The starting design is a 120-residue nanobody that sits against a helix and a neighbouring strand of its target, a trafficking protein particle complex subunit from Saccharomycetales.

Target sequence: MGVKSIYILNKAGGLIFQRDFGDSLSKLDSNDYLVIAGTLHSVHAITTRISPVAGSSGLTVMETPSFSLHIFQSQTGIKFMILTDRQQYGIDSIASRIHHLYSDYVMKNPFYTLEMPIRCEKFDRYLGAYISTVA

Starting nanobody: QVQLQESGGGLVQAGGSLRLSCAASGSVSPDDIMGWYRQAPGKQRELVAAILTELITMYANSVKGRFTISRDNAANTVYLQMNSLKPEDTAVYYCNVLRLLSPYDHIDYWGQGTQVTVSS

A model of the two together, with the target as the first chain:
Amino acid sequence: MGVKSIYILNKAGGLIFQRDFGDSLSKLDSNDYLVIAGTLHSVHAITTRISPVAGSSGLTVMETPSFSLHIFQSQTGIKFMILTDRQQYGIDSIASRIHHLYSDYVMKNPFYTLEMPIRCEKFDRYLGAYISTVA
Amino acid sequence: QVQLQESGGGLVQAGGSLRLSCAASGSVSPDDIMGWYRQAPGKQRELVAAILTELITMYANSVKGRFTISRDNAANTVYLQMNSLKPEDTAVYYCNVLRLLSPYDHIDYWGQGTQVTVSS
Repeated sequence: MGVKSIYILNKAGGLIFQRDFGDSLSKLDSNDYLVIAGTLHSVHAITTRISPVAGSSGLTVMETPSFSLHIFQSQTGIKFMILTDRQQYGIDSIASRIHHLYSDYVMKNPFYTLEMPIRCEKFDRYLGAYISTVA
Repeated sequence: QVQLQESGGGLVQAGGSLRLSCAASGSVSPDDIMGWYRQAPGKQRELVAAILTELITMYANSVKGRFTISRDNAANTVYLQMNSLKPEDTAVYYCNVLRLLSPYDHIDYWGQGTQVTVSS
């Protein structure tokens, strides 16, 4: 069980952050990446119709035979996609923590330009540390 | 052109089950995404479930494990099995067909909606 990958997309659907987690036994295989690539357009189109987080959980889950993809959107239209094993427990807490880290170390960084690729070393490091505790 | 007709709504007690059906007429492709959305009074319409392929489904977190979407491509019909219904599931449920044209363009087809009311 565990978080396999995290994707963050800007308002226009452009990829601004991506990171794979886990050891060789838990990593995504090439078929998983083909499924992700083949459904990305559909997932993006559907997520543009989901209300922002305020007032609802905002979490939507896509189920495939081999993994789950958990999706939520910030008030600014930034989309977070958390790829996990099926039946991952505690996804609400994980999503909340990831959003908190993004808010604290990316959004509040005075040198970060919104919508651009995330190049915040603290974000990357603290995210990695957190994910290692939930594996 | 696609026309959608929902059926199966109604009044049910909490804990009960309903099965919604939506028959599509016209030019529907297996590549079209079929889904269910709902709107409660005073709220925005929200995604309930979508079926991208028979193996790939999406659910709002609030209904995962209780609702199941399925599709019969031969009949151009999408179903929503709703189990363990709660009063907060009360809403008008709309069938949708989403046709993707390009990364930046799509067509939606909507049904007229069917009322689901869950009493406590």

Numbering is sequential along each chain, not by an antibody scheme. The binder's Thr57, Tyr59 and Asn61 pair backbone to backbone with target Glu63, Val61 and Leu59. Its Ile33, Leu52, Met58 and Leu100 rest on the target helix, while its Asp108 forms a salt bridge with target Arg49.

All structures and outcomes here are computed from predicted complexes, not measured. Each variant changes the binder and is compared with the baseline, the best design so far.

Variant Tyr59Val + Pro103Lys shows essentially no change in predicted affinity and is set aside. Valine keeps the backbone hydrogen bond to target Val61, which needs no ring, and residue 103 only grazes target His41 either way.

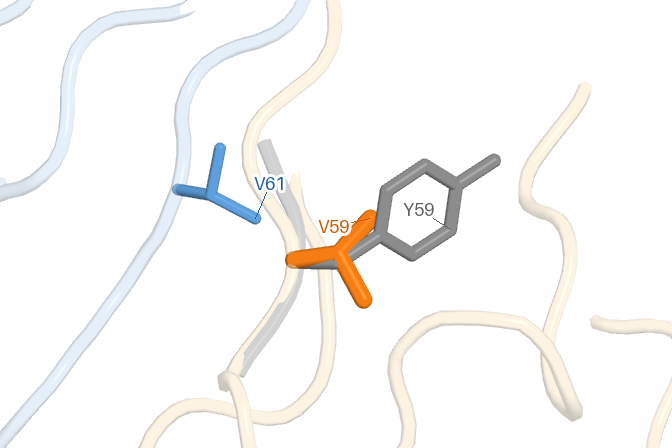
Tyr59Val beside target Val61, with the old side chain gray, the new one orange and the target blue. Here and below, any dashes link polar atoms that lie close in one sampled model; the text follows the consensus of the predictions, so the two can differ.

In the modelled complex, Asp108Asn binds far less favorably than the baseline. Asparagine is about the size of aspartate but lacks the charge that pairs with target Arg49. The binder no longer has a reliable placement, suggesting that this salt bridge anchors it.

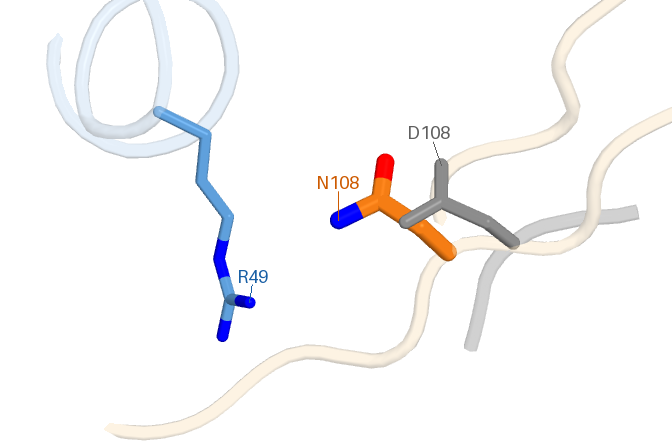
Asp108Asn beside target Arg49.

The Asn96Trp + Asp108Tyr variant is expected to bind less avidly than the baseline. It removes the salt bridge and adds bulk at residue 96, which had only brushed target Arg49. Its pose is uncertain, and charge loss cannot be separated from possible crowding.

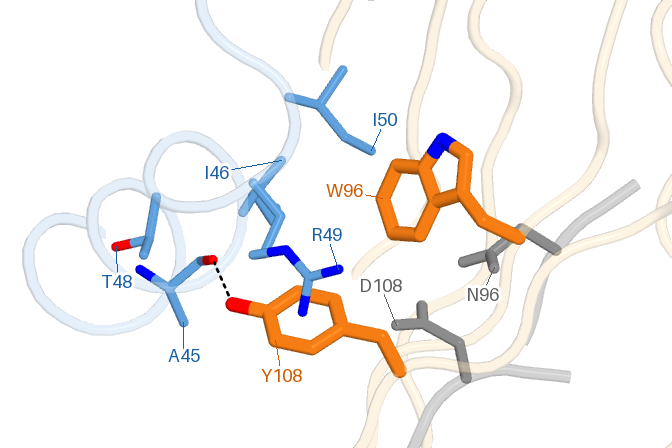
Asn96Trp + Asp108Tyr near target Ala45, Ile46, Thr48, Arg49 and Ile50.

With Ser102Thr, the binder is predicted to hold the target much as before, and serine stays. The hydrogen bond to target His41 comes from the binder's backbone and survives the extra methyl group.

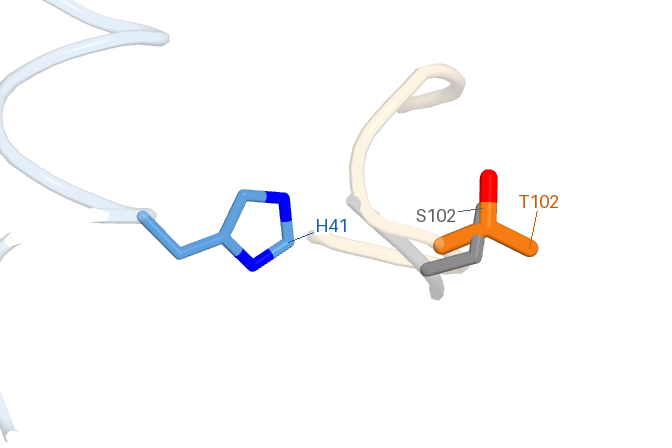
Ser102Thr beside target His41.

For Thr57Ser + His106Tyr, computed affinity is higher, making this the new baseline. Ser57 preserves the backbone pairing with target Glu63. Where His106 had no consistent partner, Tyr106 lies against target Arg49. Aromatic rings suit arginine's flat, charged end, a plausible source of the gain, although neither change is tested alone.

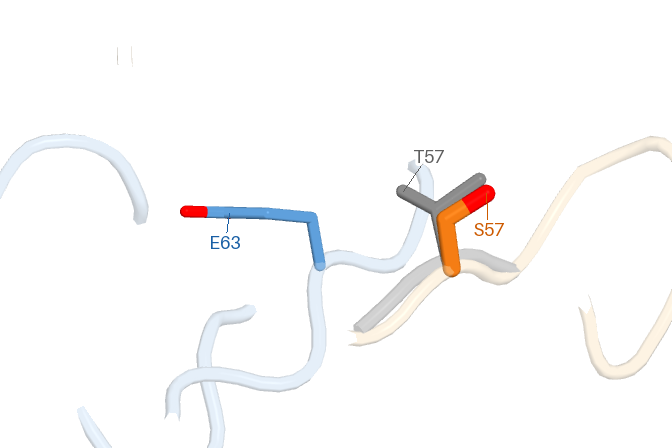
Thr57Ser beside target Glu63.

With Leu55Glu, predicted binding improves, and the change is carried forward. Both side chains rest on target Pro65, so the contacts do not explain the gain.

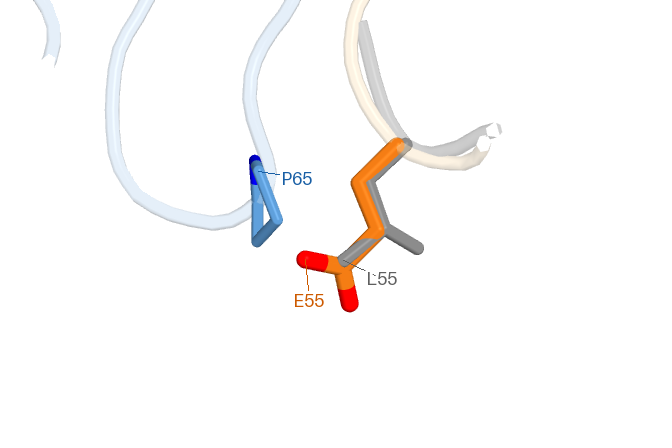
Leu55Glu beside target Pro65.

Variant Ser57Asp + Asp108Ile shows a large loss in predicted affinity, and no dependable pose emerges. Isoleucine cannot form the salt bridge to target Arg49, while Asp57 would put a negative charge near target Glu63. Either could hurt, though the first echoes the earlier losses at 108.

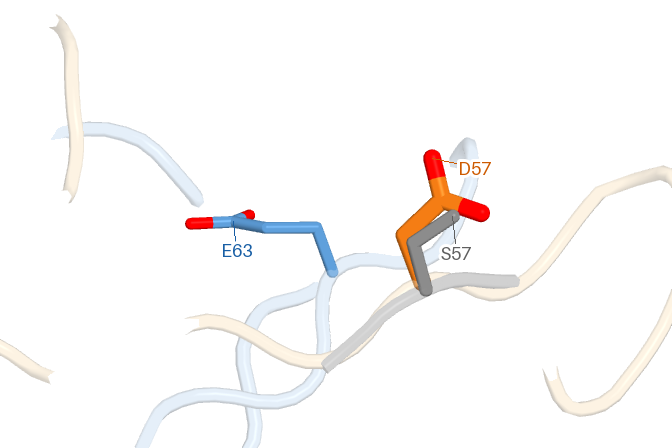
Ser57Asp beside target Glu63, with the variant laid onto the baseline's pose.

In the modelled complex, Ser57Gly + Ser102Glu binds about as favorably as the baseline, which stands. Gly57 pairs with target Glu63 without any side chain. Glu102 gives up the hydrogen bond to target His41, suggesting that this bond contributes little.

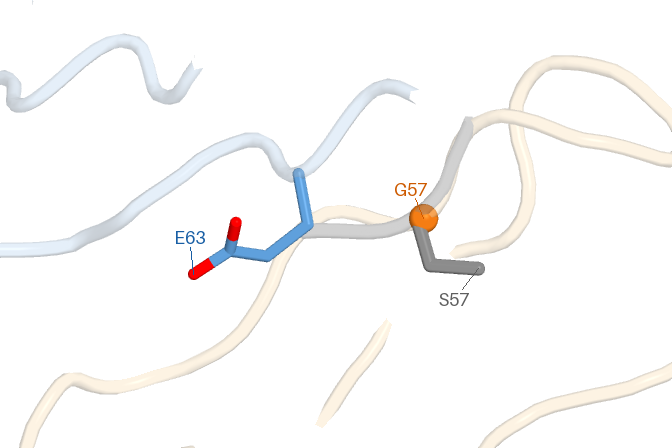
Ser57Gly beside target Glu63.

The Ser102Gly variant is expected to bind much as the baseline does and is not kept. Glycine retains the backbone bond to target His41, so the serine hydroxyl appears dispensable.

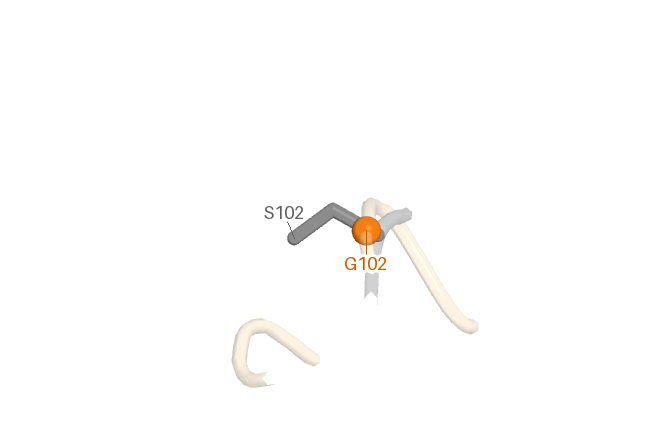
Ser102Gly, with no target residue near enough to be drawn.

With Leu52Phe + Met58Gln, the binder is predicted to bind far less avidly and cannot be placed with confidence. In the baseline, Leu52 touches target Thr39 and Ser42, and Met58 lies on target Val43, Ile46 and Met62. A polar amide probably suits that hydrophobic patch poorly, but this pair does not isolate either change.

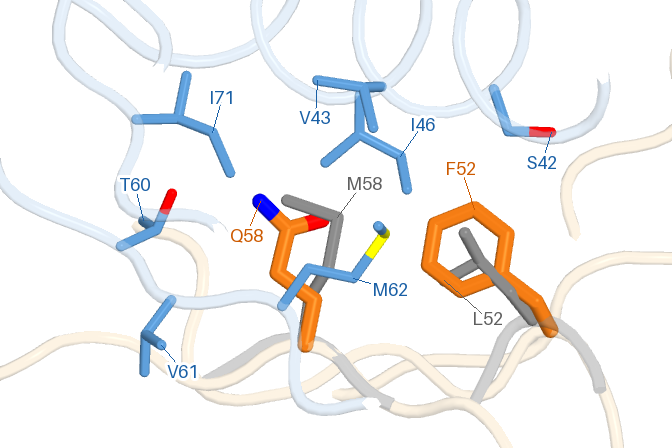
Leu52Phe + Met58Gln laid onto the baseline's pose, near target Ser42, Val43, Ile46 and Met62.

For Ile33Thr + Met58Leu, computed affinity is much lower, and the pose is again uncertain. Threonine is smaller and more polar than the isoleucine that met target Ser42 and Ile46. Leucine keeps position 58 hydrophobic, but its branched shape may fit less well than flexible methionine. Either or both could be responsible.

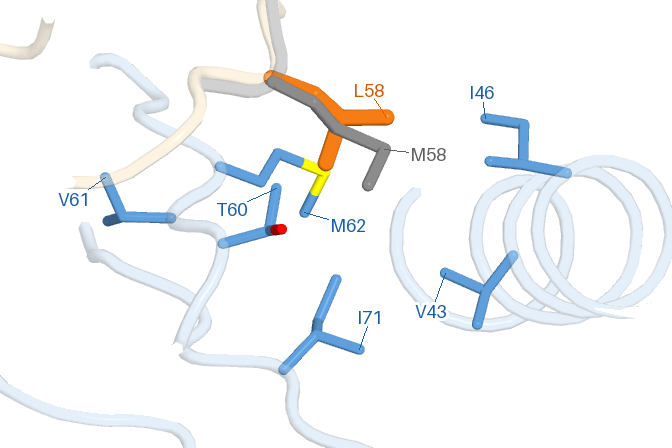
Met58Leu among target Val43, Ile46, Thr60, Val61, Met62 and Ile71.

With Leu52Asn + Ser57Val, predicted binding weakens sharply, leaving no trustworthy pose. Asparagine takes away nonpolar surface facing target Thr39 and Ser42, and valine adds a branched side chain at the pairing with target Glu63. Similarly shaped threonine was tolerated at 57, which points tentatively to position 52.

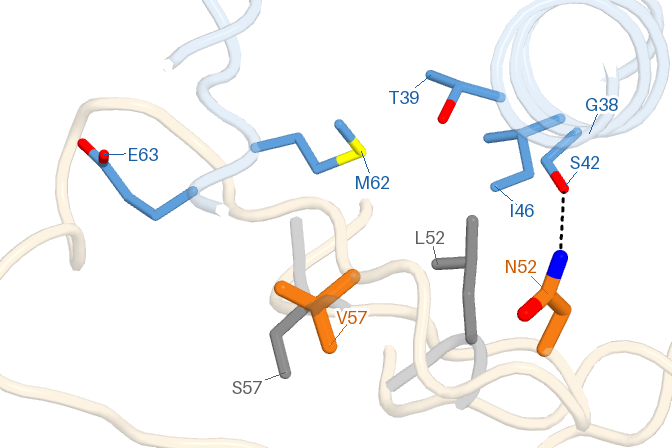
Leu52Asn + Ser57Val near target Thr39, Ser42, Ile46, Met62 and Glu63.

Variant Leu100Tyr shows a loss in predicted affinity. Leucine touched target His41 and Ser42, whereas tyrosine meets His41 and Ala45, and the binder's Ser102 loses its bond to His41. New contacts from Met58 to target Thr60 and from Tyr106 to target Ala45 do not compensate. The larger ring may shift how CDR3 sits on the helix.

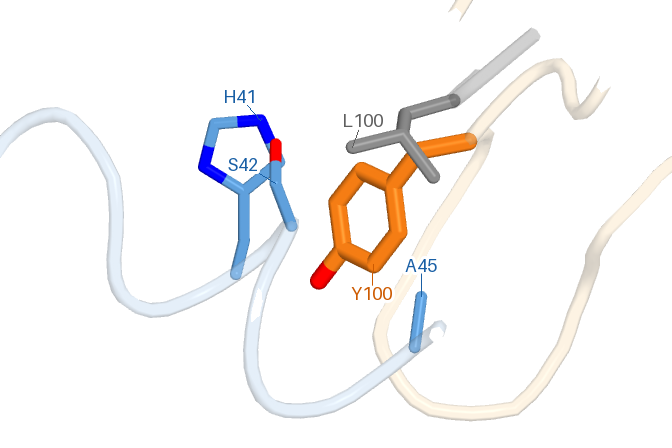
Leu100Tyr beside target His41, Ser42 and Ala45.

In the modelled complex, Ser102Lys binds about as favorably as the baseline and is set aside. The backbone bond to target His41 persists. Neither size nor charge seems to matter much at this position.

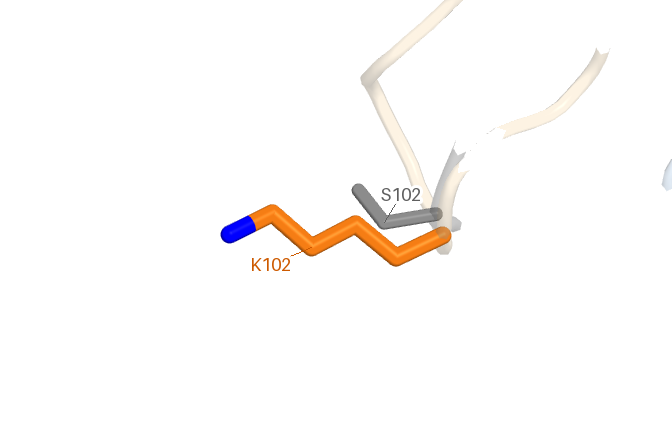
Ser102Lys, with no target residue within drawing range.

The Glu55His + Tyr59Thr variant is expected to bind far less avidly than the baseline. His55 leaves target Pro65 and only skims target Glu63, while Thr59 keeps its backbone bond to target Val61. The binder's Ile33 loses target Ile46, although its Tyr37, Gln44 and Leu98 gain packing on target Ile50, Ser51 and Ala45, respectively. Giving up the helpful Glu55 probably contributes, but threonine's share is unknown.

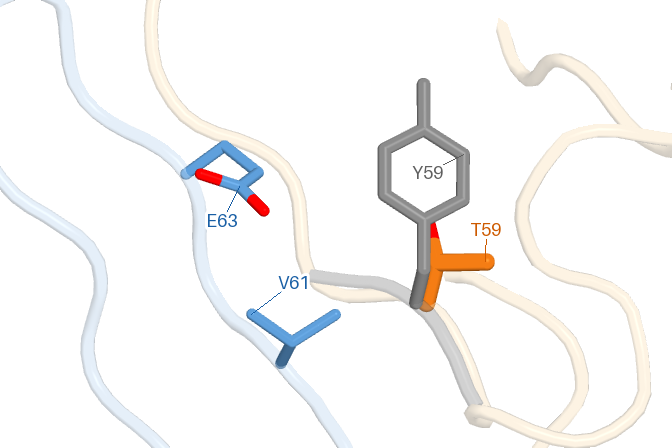
Tyr59Thr beside target Val61 and Glu63.

With Tyr59Phe, the binder is predicted to bind more avidly and becomes the baseline. Only a hydroxyl is removed, and the backbone bond to target Val61 remains, so the contacts offer no clear reason.

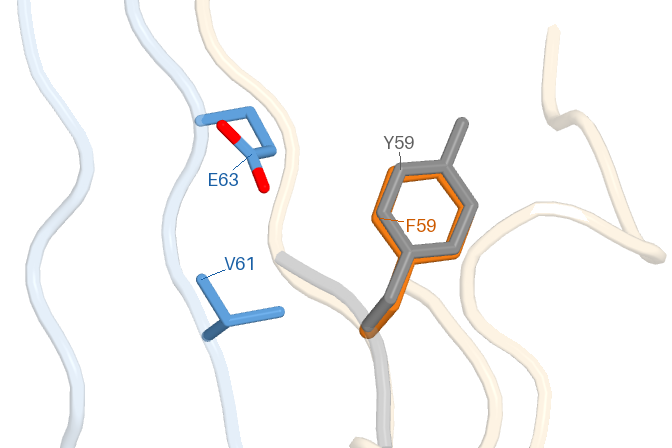
Tyr59Phe beside target Val61 and Glu63.

For Leu52Phe + Leu100Gly, computed affinity is higher, and both changes are kept. Phe52 retains target Thr39 and Ser42 and also reaches the hydrophobic Val43, Ile46 and Met62, while the binder's Met58 adds target Val61. Gly100 gives up target His41 and Ser42, but the binder's Pro103 and Tyr104 now settle against His41. The binder also loses Ile33's contact with target Ser42 and the hydrogen bonds from Asn96 and Ser102 to target Arg49 and His41.

The ring may fill the patch better while glycine lets CDR3 rearrange, though neither can be credited alone. Since phenylalanine fits here, the loss with Leu52Phe + Met58Gln more likely came from glutamine.

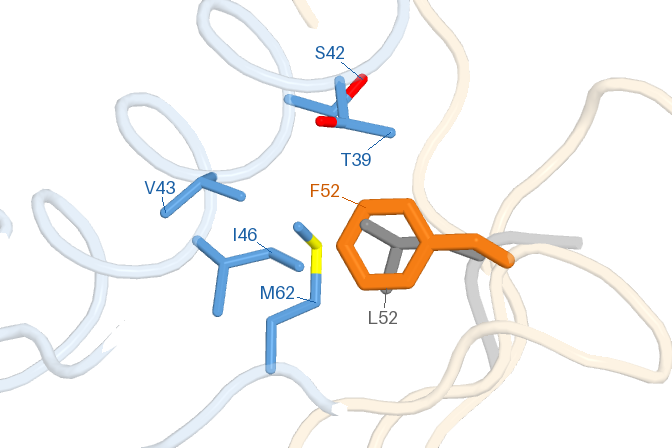
Leu52Phe among target Thr39, Ser42, Val43, Ile46 and Met62.

The best design overall carries Leu52Phe + Leu55Glu + Thr57Ser + Tyr59Phe + Leu100Gly + His106Tyr. It is predicted to bind far better than the start, with a confidently modelled interface.

Final nanobody: QVQLQESGGGLVQAGGSLRLSCAASGSVSPDDIMGWYRQAPGKQRELVAAIFTEEISMFANSVKGRFTISRDNAANTVYLQMNSLKPEDTAVYYCNVLRGLSPYDYIDYWGQGTQVTVSS

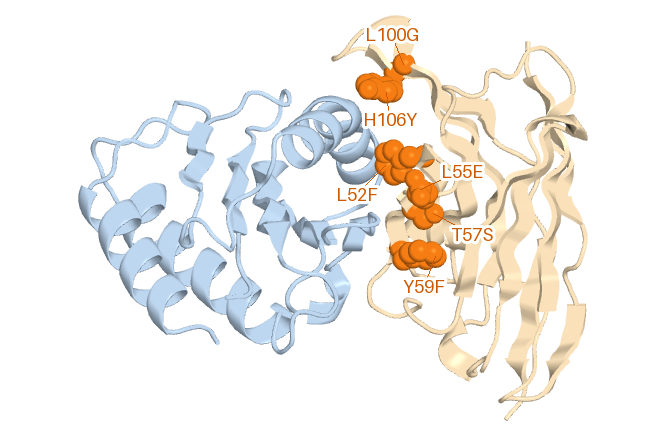
The whole final complex, with the target pale blue, the binder pale orange and the side chains that differ from the start as orange spheres.

Against this target, the predictions favor a binder with a negative charge at 108, supplied by aspartate, facing target Arg49. They also favor nonpolar cover over target Val43, Ile46 and Met62, here from Phe52 and Met58. Along the target strand, binder residues 57, 59 and 61 hold on through backbone hydrogen bonds, with a small residue sufficient at 57 and phenylalanine preferred at 59. Glutamate is favored at 55, beside target Pro65.

In the favored CDR3, glycine at 100 accompanies Pro103, Tyr104 and Tyr106 gathered around target His41, and Tyr106 also hydrogen bonds to target Ser42 and Arg49. Position 102 tolerates every replacement tried. The predictions argue against removing the charge at 108 or placing tyrosine at 100. Less certainly, because these changes came in pairs, they discourage replacing Met58, making 33 or 52 polar, and combining His55 with Thr59.